# Designing a minibinder against a DUF3558 domain-containing protein

The target is a DUF3558 domain-containing protein from *Smaragdicoccus niigatensis*, possibly a single domain of it.

Target sequence: MSDLRTVVSALMLAALVSGCSIPGKAVEAHFWDPCTELSDQALREAGAKPETKDDAVKLKGWHVCGWQTTYDTYRLNVASSEDSLATLRKRAAYADFRVVEVGGRSGQTYLVAGDRNGGCTVGFDSARGSVHVEMTRRKAGDAACQVALVVARKLLPNLPS

Starting binder sequence: KLVIVYKVKSKEEVKKVAEKIEEVYKYVPKPPKNFTIKIRIIEYGDKIYVWLSLKDDVTKKSKTRILVLDSEEDLESLRSKIRFTIPHLFDELE

The two are predicted to dock like this:
């Protein structure tokens, strides 16, 4: 008669049940914050006005920062996401992902599905997830992605890997 | 669908923000059918709070984000913040 085998089996099952997912894998890399980690000089060289820095957009899993620019009425947003471009591409809110190369770094341009003429974003995968350079204005139209690519190229040395 | 809510006897600063939102709404992402964007503008202390809500009219679920604004916020800045926020509210509802 061995109740020990029954007890051991119950303990093995309990140990399996207490296993948790390991969300910390995504936390191993620094969560880059454009509001604190882009220098005034890097911003000016890209055409942004550092004194207009705006951190009012707070979203879970994102760091977002915005500035006025010298590009007509375009505003610049720079953001970090904990999600990869592949994950973001699955969301219905975004559209028209196109592969590009910016200064030797692989990235993608994409649009906001509900406002395709309001701006364009250049995204790059990063160690933490992804980083995004958006140029936006009213009635930006077809030129927006070229403007975003120019600005992203200028910012590129200062973006996280 | 857009619904903007503020008190009739709101301070001038709130009215300025409401007028800017009505102008820039033309140039922010349109929600899919059966979704409502509700914007509530509230003064508290020396700040203006914009409660931006996206509601699924079928499931009745909603998500809200709050922007802290200045009454002198320029139109493109206000548009950009609202524009950036709407996709994330939609994603959070899915």
């Amino acid at each position: 008669m061995s109740d020990l085998r029954t007890v051991v089996s119950a303990l093995m099952l309990a140990a399996l049940v207490s296993g948790c997912s390991i969300p910390g894998k995504a936390v191993e890399a620094h969560f880059w914050d454009p509001c604190t980690e882009l220098s005034d000089q890097a911003l000016r060289e890209a055409g942004a006005k550092p004194e207009t820095k705006d951190d009012a957009v707070k979203l879970k899993g994102w760091h977002v920062c915005g500035w006025q620019t010298t590009y007509d009425t375009y505003r610049l947003n720079v953001a970090s996401s904990e999600d990869s471009l592949a994950t973001l591409r699955k969301r219905a809110a975004y559209a028209d992902f196109r592969v590009v190369e910016v200064g030797g770094r692989s990235g993608q341009t994409y649009l906001v599905a509900g406002d395709r003429n309001g701006g364009c974003t250049v995204g790059f995968d990063s160690a933490r997830g992804s980083v995004h350079v958006e140029m936006t204005r009213r009635k930006a139209g077809d030129a927006a992605c070229q403007v975003a690519l120019v600005v992203a190229r200028k910012l590129l040395p200062n973006l996280p890997s | 669908k857009l619904v903007i809510v503020y008190k009739v006897k709101s301070k001038e600063e709130v009215k300025k923000v409401a007028e800017k939102i009505e102008e820039v709404y033309k140039y922010v992402p349109k929600p899919p059918k059966n979704f409502t964007i509700k914007i509530r503008i509230i003064e508290y202390g020396d700040k203006i709070y914009v409660w931006l809500s996206l509601k699924d009219d079928v499931t009745k679920k909603s998500k809200t984000r709050i922007l802290v604004l200045d009454s002198e916020e320029d139109l493109e800045s206000l548009r950009s913040k609202i524009r950036f926020t709407i996709p994330h509210l939609f994603d959070e509802l899915e």

All structures and effects on binding described here are computed, and none has been tested by experiment.

## K81M

What happens when Lys81, in the binder's second helix, becomes methionine? The swap is predicted to be strongly deleterious. The lysine lies against the target's Asp54, Ala56 and Val57 and forms a salt bridge with Asp54. Methionine still reaches Asp54 and Val57, but loses both the bridge and Ala56. A long, greasy side chain is evidently not enough here, and the missing positive charge is the likely reason. The starting design remains the current lead.

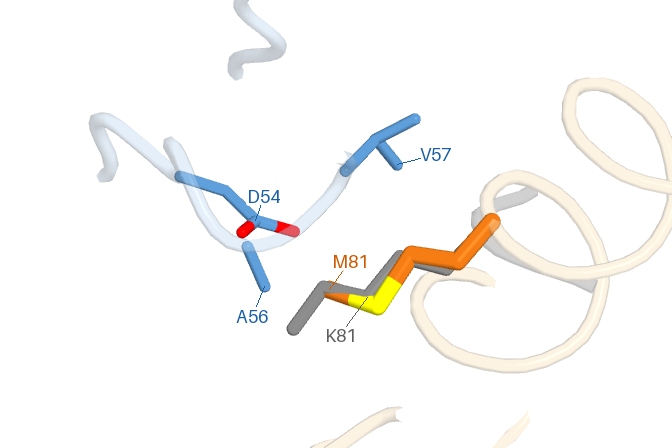
K81M beside target Asp54, Ala56 and Val57, with the old side chain in gray, the new one in orange and target residues in blue. These views use one predicted model apiece and draw its polar contacts as dashes; the discussion ignores those that don't recur across predictions.

## Y27E

How does glutamate fare in place of Tyr27 in the binder's first helix? It comes out far behind in the prediction. Tyrosine rests against the target's Arg138 and Lys139, while glutamate forms a salt bridge with Arg138 and lets go of Lys139. The binder's Glu23 and Glu76 already pair with that arginine, so another acid probably adds too little to repay the loss of a broad aromatic surface. Tyrosine stays.

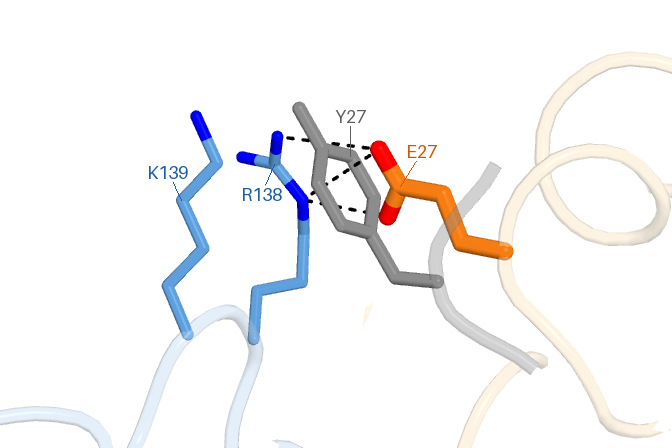
Y27E with target Arg138 and Lys139.

## F90Y

Does it matter if Phe90, late in the binder's second helix, gains a hydroxyl group? The swap is predicted to be neutral. Phenylalanine only grazes the target's Ala92, and tyrosine makes no lasting contact. A hydrogen bond appears elsewhere, from binder Arg83 to target Thr136, without shifting the outcome. The position seems peripheral in this design, and the current lead keeps phenylalanine.

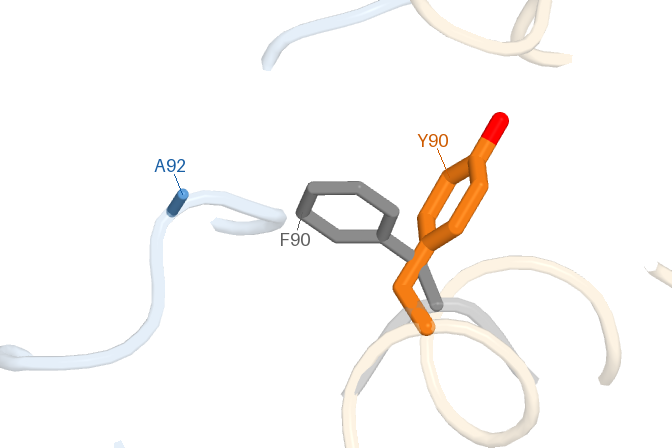
F90Y near target Ala92.

## P29G

What does glycine do in place of Pro29, in the loop after the binder's first helix? The modelled interface deteriorates sharply. The proline ring nestles against the target's Val112, Gly114 and Asp115, whereas glycine merely brushes Gly114. Binder Glu76 also loses its hydrogen bond to the backbone of target Arg138. Proline probably serves both as a packing surface and as a restraint on the loop, and it is retained.

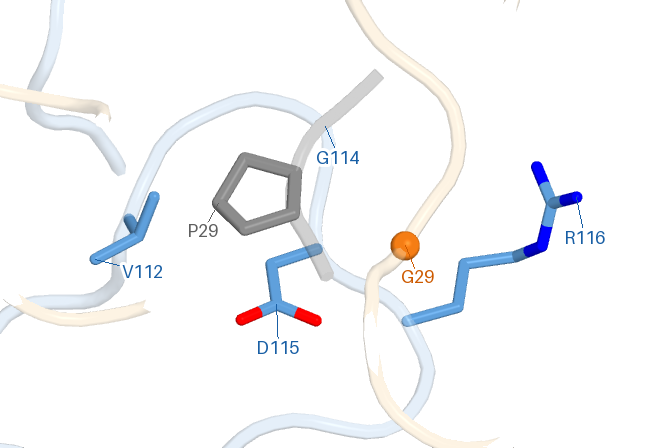
P29G with target Val112, Gly114, Asp115 and Arg116.

## S80Q

What follows when Ser80, in the middle of the binder's second helix, grows into glutamine? The variant is far inferior by the score. Both residues hydrogen-bond to the target's Asn77, and glutamine adds packing against Arg75 and Thr136, although binder Ser77 loses touch with Arg75. The contacts do not clearly explain so large a drop. Crowding is one possibility, since serine makes the same bond in less space. The swap is discarded.

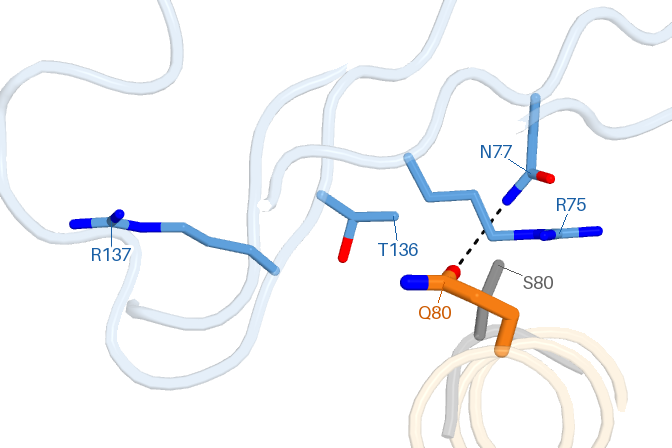
S80Q with target Arg75, Asn77, Thr136 and Arg137.

## E76W

How does tryptophan compare with Glu76, near the start of the binder's second helix? It is predicted to be severely damaging. Glutamate lies along the target's Arg75, Arg137 and Arg138, holding Arg138 through a salt bridge and a hydrogen bond to its backbone. Tryptophan keeps the packing and adds Thr136, but loses those polar links.

The neighboring binder residue Arg79 also loses its hydrogen bond to Thr136 and its packing on Arg137 and Arg138. This arginine-rich patch appears to value an acid at this spot above extra surface, so Glu76 remains.

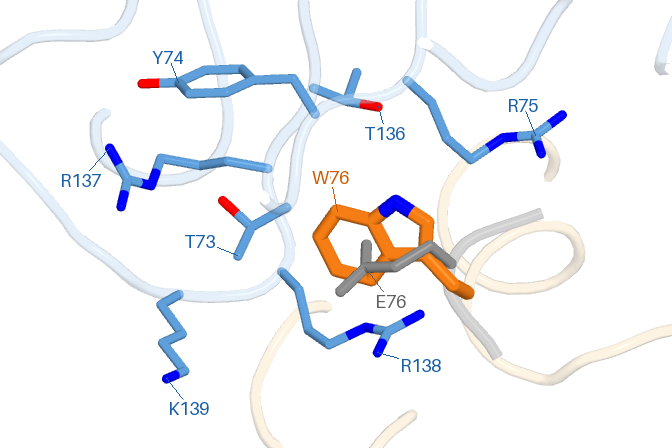
E76W with target Thr73, Tyr74, Arg75, Thr136, Arg137, Arg138 and Lys139.

## F84N

What becomes of the complex when Phe84, in the binder's second helix, is swapped for asparagine? The variant falls far behind in the prediction. Phenylalanine sits among the target's Leu59, Trp62, Val64 and Asn77, a largely hydrophobic patch well suited to an aromatic ring. With asparagine the binder cannot be placed reliably, so its new contacts are unknown. A smaller, polar side chain presumably leaves this patch poorly covered. The current lead is unchanged.

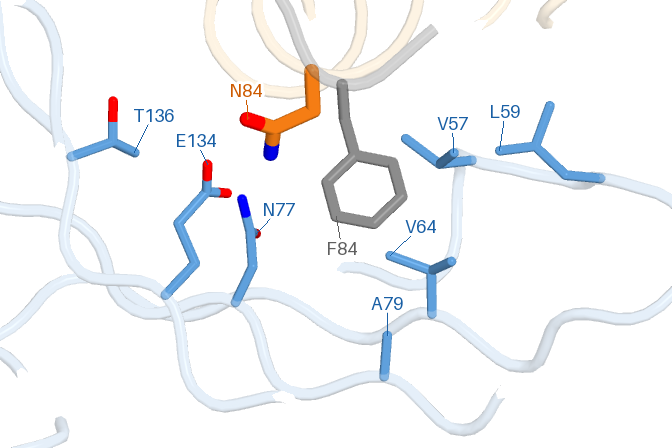
F84N laid onto the earlier design's pose, with target Val57, Leu59, Val64, Asn77, Ala79, Glu134 and Thr136.

## P31F

What does phenylalanine do in place of Pro31, in the loop after the binder's first helix? The swap is predicted to be beneficial. Proline has no persistent contact with the target, but the larger ring reaches Ala93, Ala113 and Gly114, whose minimal side chains leave room for a flat group.

The binder's second helix adjusts too. Phe90 settles against target Ala92 and Ala93, and Pro87 trades Ala93 for Val112. His88 loses its hydrogen bond to target Trp62, and Asp91 its salt bridge to target Arg91. The added nonpolar packing seems to outweigh these losses, and the P31F design becomes the current lead.

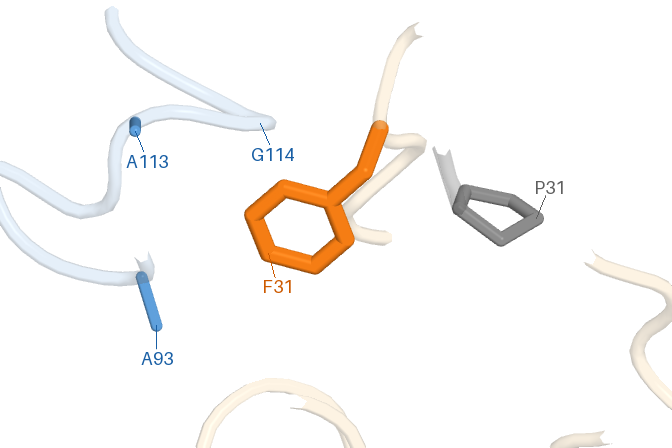
P31F with target Ala93, Ala113 and Gly114.

## R79E

What is the effect of reversing the charge of Arg79 in the binder's second helix? It is predicted to be highly deleterious. Arginine forms a salt bridge with the target's Asp115, hydrogen-bonds to Thr136 and to the backbones of Gly118 and Arg137, and lies against Arg137 and Arg138. The glutamate variant yields no trustworthy placement of the binder. An acid cannot donate those hydrogen bonds and would be repelled by Asp115, which plausibly explains the result. Arginine is kept.

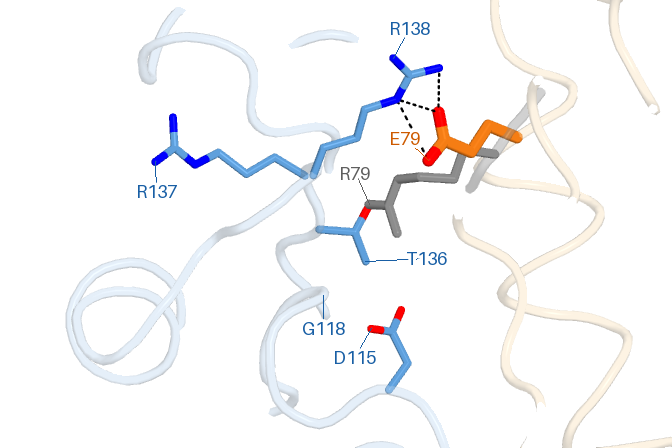
R79E with target Asp115, Gly118, Thr136, Arg137 and Arg138.

## R79F

And if the same binder arginine becomes phenylalanine? The variant is inferior by the score, though less drastically. The ring lies against the target's Gly118, Arg137 and Arg138, but makes none of arginine's polar links. Binder Lys30 and Phe31 also part from target Gly114, and binder Arg83 loses its hydrogen bond to the Asp115 backbone. Bulk seems to replace only part of what arginine supplies, so the current lead stands.

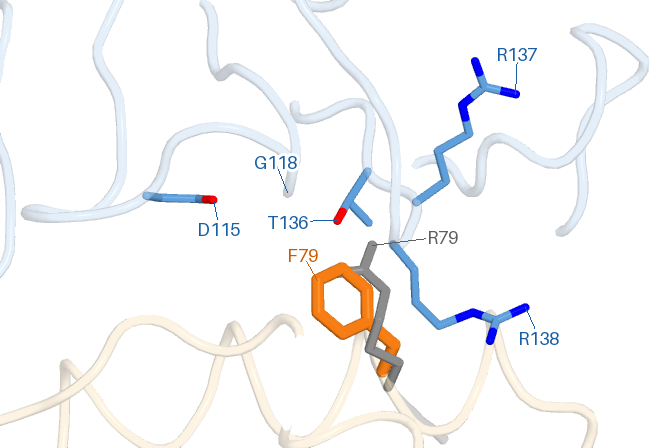
R79F with target Asp115, Gly118, Thr136, Arg137 and Arg138.

## R65L

What changes when leucine replaces Arg65 on the binder's fourth strand? The swap is predicted to be tolerated, with no clear gain. Either side chain leans on the target's Leu59, which suggests that the carbon portion of arginine does the work. Elsewhere, binder Lys81 gains packing on target Asp54, and binder Asp91 regains its bridge to target Arg91, to little overall effect. The swap is not carried forward.

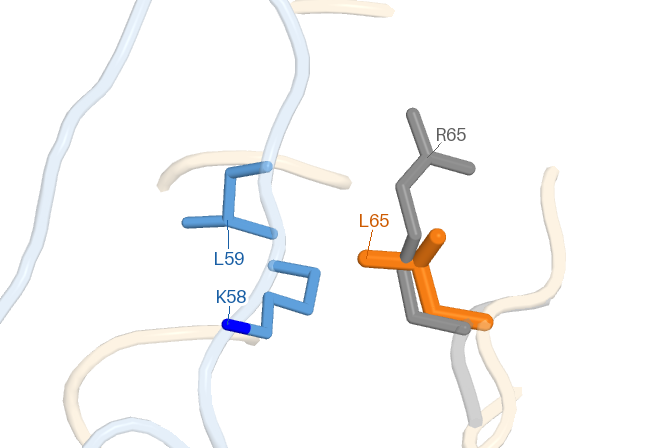
R65L with target Lys58 and Leu59.

## V68P

How does proline fare in place of Val68, further along the binder's fourth strand? It comes out ahead in the prediction. Valine only skims the target's Ala56, while proline sits firmly against it. Binder Lys81 gives up Ala56 and gains packing on Asp54.

Proline often disrupts strands because it lacks a backbone NH, but here its compact ring may fit the small alanine better and steady the local backbone. The current lead now carries P31F + V68P.

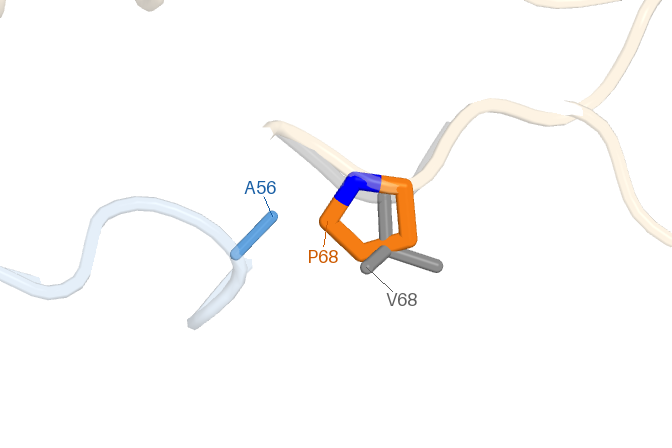
V68P beside target Ala56.

## K30Y

What happens when the binder's loop residue Lys30 becomes tyrosine? The modelled interface deteriorates badly. Both residues make the same backbone-to-backbone hydrogen bond with the target's Gly114, and the ring adds no contact. Binder Pro68 loses its packing on target Ala56, while binder Asp91 gains the bridge to target Arg91. These shifts leave the size of the drop unexplained. Lysine stays.

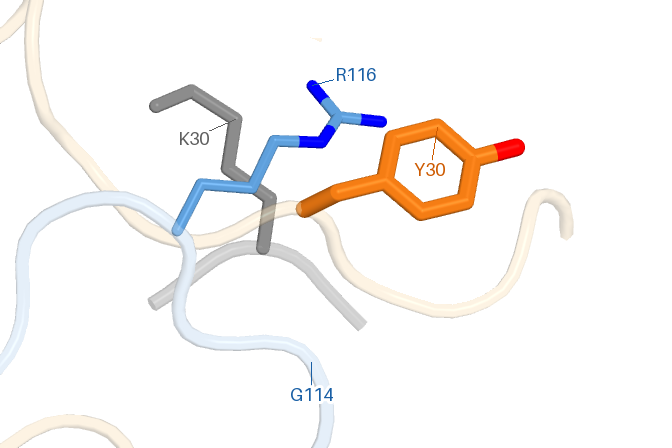
K30Y with target Gly114 and Arg116.

## R79E

How does glutamate at binder position 79 behave on the P31F + V68P background? Once more it is predicted to be very damaging. This time the binder can be placed, and glutamate forms a salt bridge with the target's Arg138. It gives up arginine's bridge to Asp115 and the hydrogen bonds to Thr136 and the Arg137 backbone. As with Y27E, another acid on Arg138 appears a poor trade for what is lost, and Arg79 is retained.

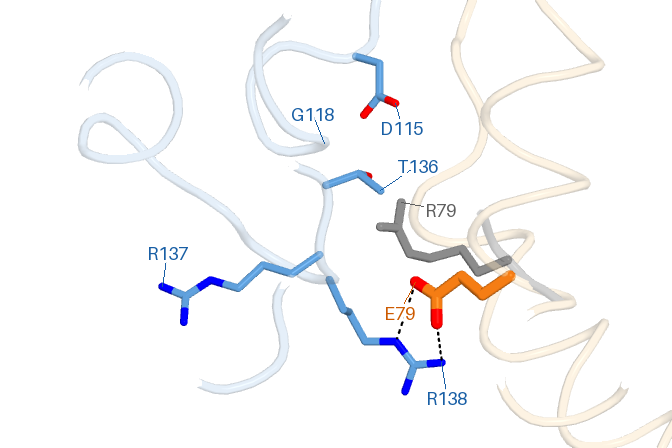
R79E with target Asp115, Gly118, Thr136, Arg137 and Arg138.

## E76L

What does leucine do in place of the binder's Glu76? It comes out well behind in the prediction, by a large margin. Leucine touches the target's Tyr74, Arg75, Thr136 and Arg138, but lacks the salt bridge and backbone hydrogen bond to Arg138. Binder Glu23 and Tyr27 lose their hold on Arg138 too, and binder Arg79 loses its hydrogen bond to Thr136.

Tryptophan and leucine differ greatly in size yet forfeit the same polar links, which points to the carboxylate as the feature that matters. The swap is dropped.

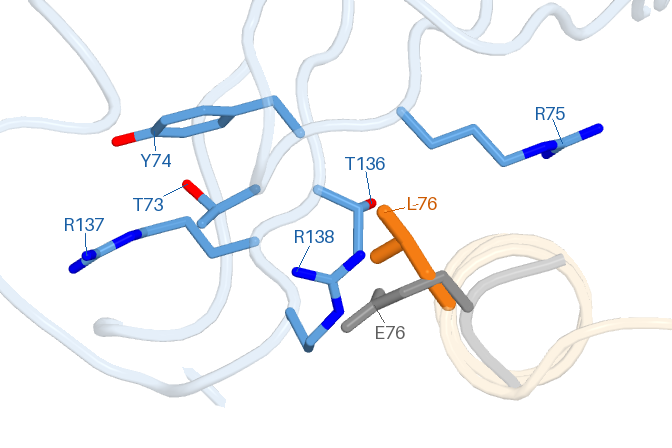
E76L with target Thr73, Tyr74, Arg75, Thr136, Arg137 and Arg138.

## H88Q

How does glutamine compare with His88 in the binder's second helix? This step is predicted to be neutral. Both side chains rest on the target's Leu59 and Trp62 and hydrogen-bond to Tyr94. Glutamine adds a hydrogen bond to Trp62 without a clear benefit. The two seem to fill the same role, and the current lead keeps histidine.

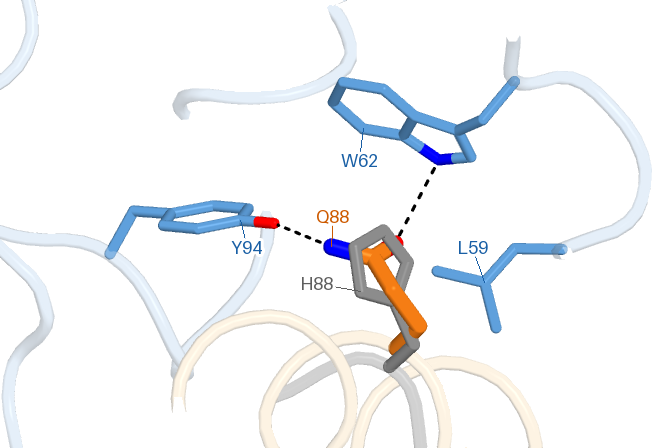
H88Q with target Leu59, Trp62 and Tyr94.

## The resulting design

The best design overall is P31F + V68P. It is far superior to the start by the score, and its interface is modelled with confidence.

Final binder sequence: KLVIVYKVKSKEEVKKVAEKIEEVYKYVPKFPKNFTIKIRIIEYGDKIYVWLSLKDDVTKKSKTRILPLDSEEDLESLRSKIRFTIPHLFDELE

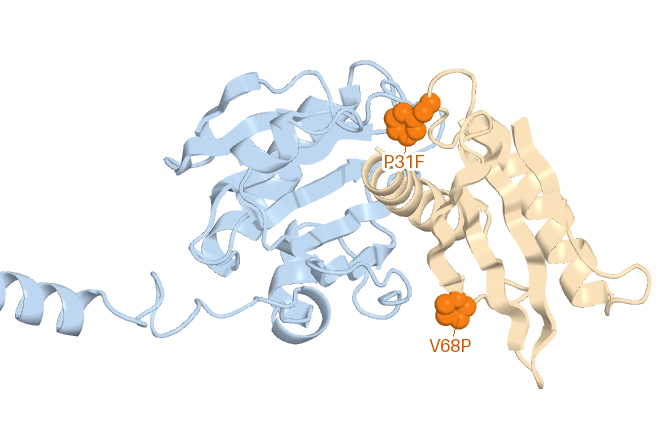
The final complex, with the target in pale blue, the binder in pale orange and the side chains that differ from the start as orange spheres.

## What this target wants from a binder

The predictions favor a binder whose second helix matches the target's chemistry point by point. That means an acid at position 76 for target Arg138, arginine at 79 for Asp115 and Thr136, a small polar residue at 80 for Asn77, and a positive charge at 81 for Asp54. Position 84 calls for a hydrophobic ring against target Leu59, Trp62 and Val64. Binder Arg83 bridges to target Asp115 and Glu134, though it is never swapped here.

Around this helix, the models favor close packing: binder Tyr27 on target Arg138 and Lys139, Pro29 on Val112, Gly114 and Asp115, Phe31 on Ala93 and Gly114, and Pro68 on Ala56. Binder positions 65, 88 and 90 tolerate the alternatives tried.

The predictions argue against replacing the charges at binder positions 76, 79 and 81 with hydrophobic groups, or trading Tyr27 or Arg79 for another acid on target Arg138. They also disfavor enlarging Ser80, shrinking Pro29 or Phe84, and putting tyrosine at position 30. In these models, added contact pays off where the binder reaches the target weakly or not at all, and the established salt bridges at 76, 79 and 81 are best left in place.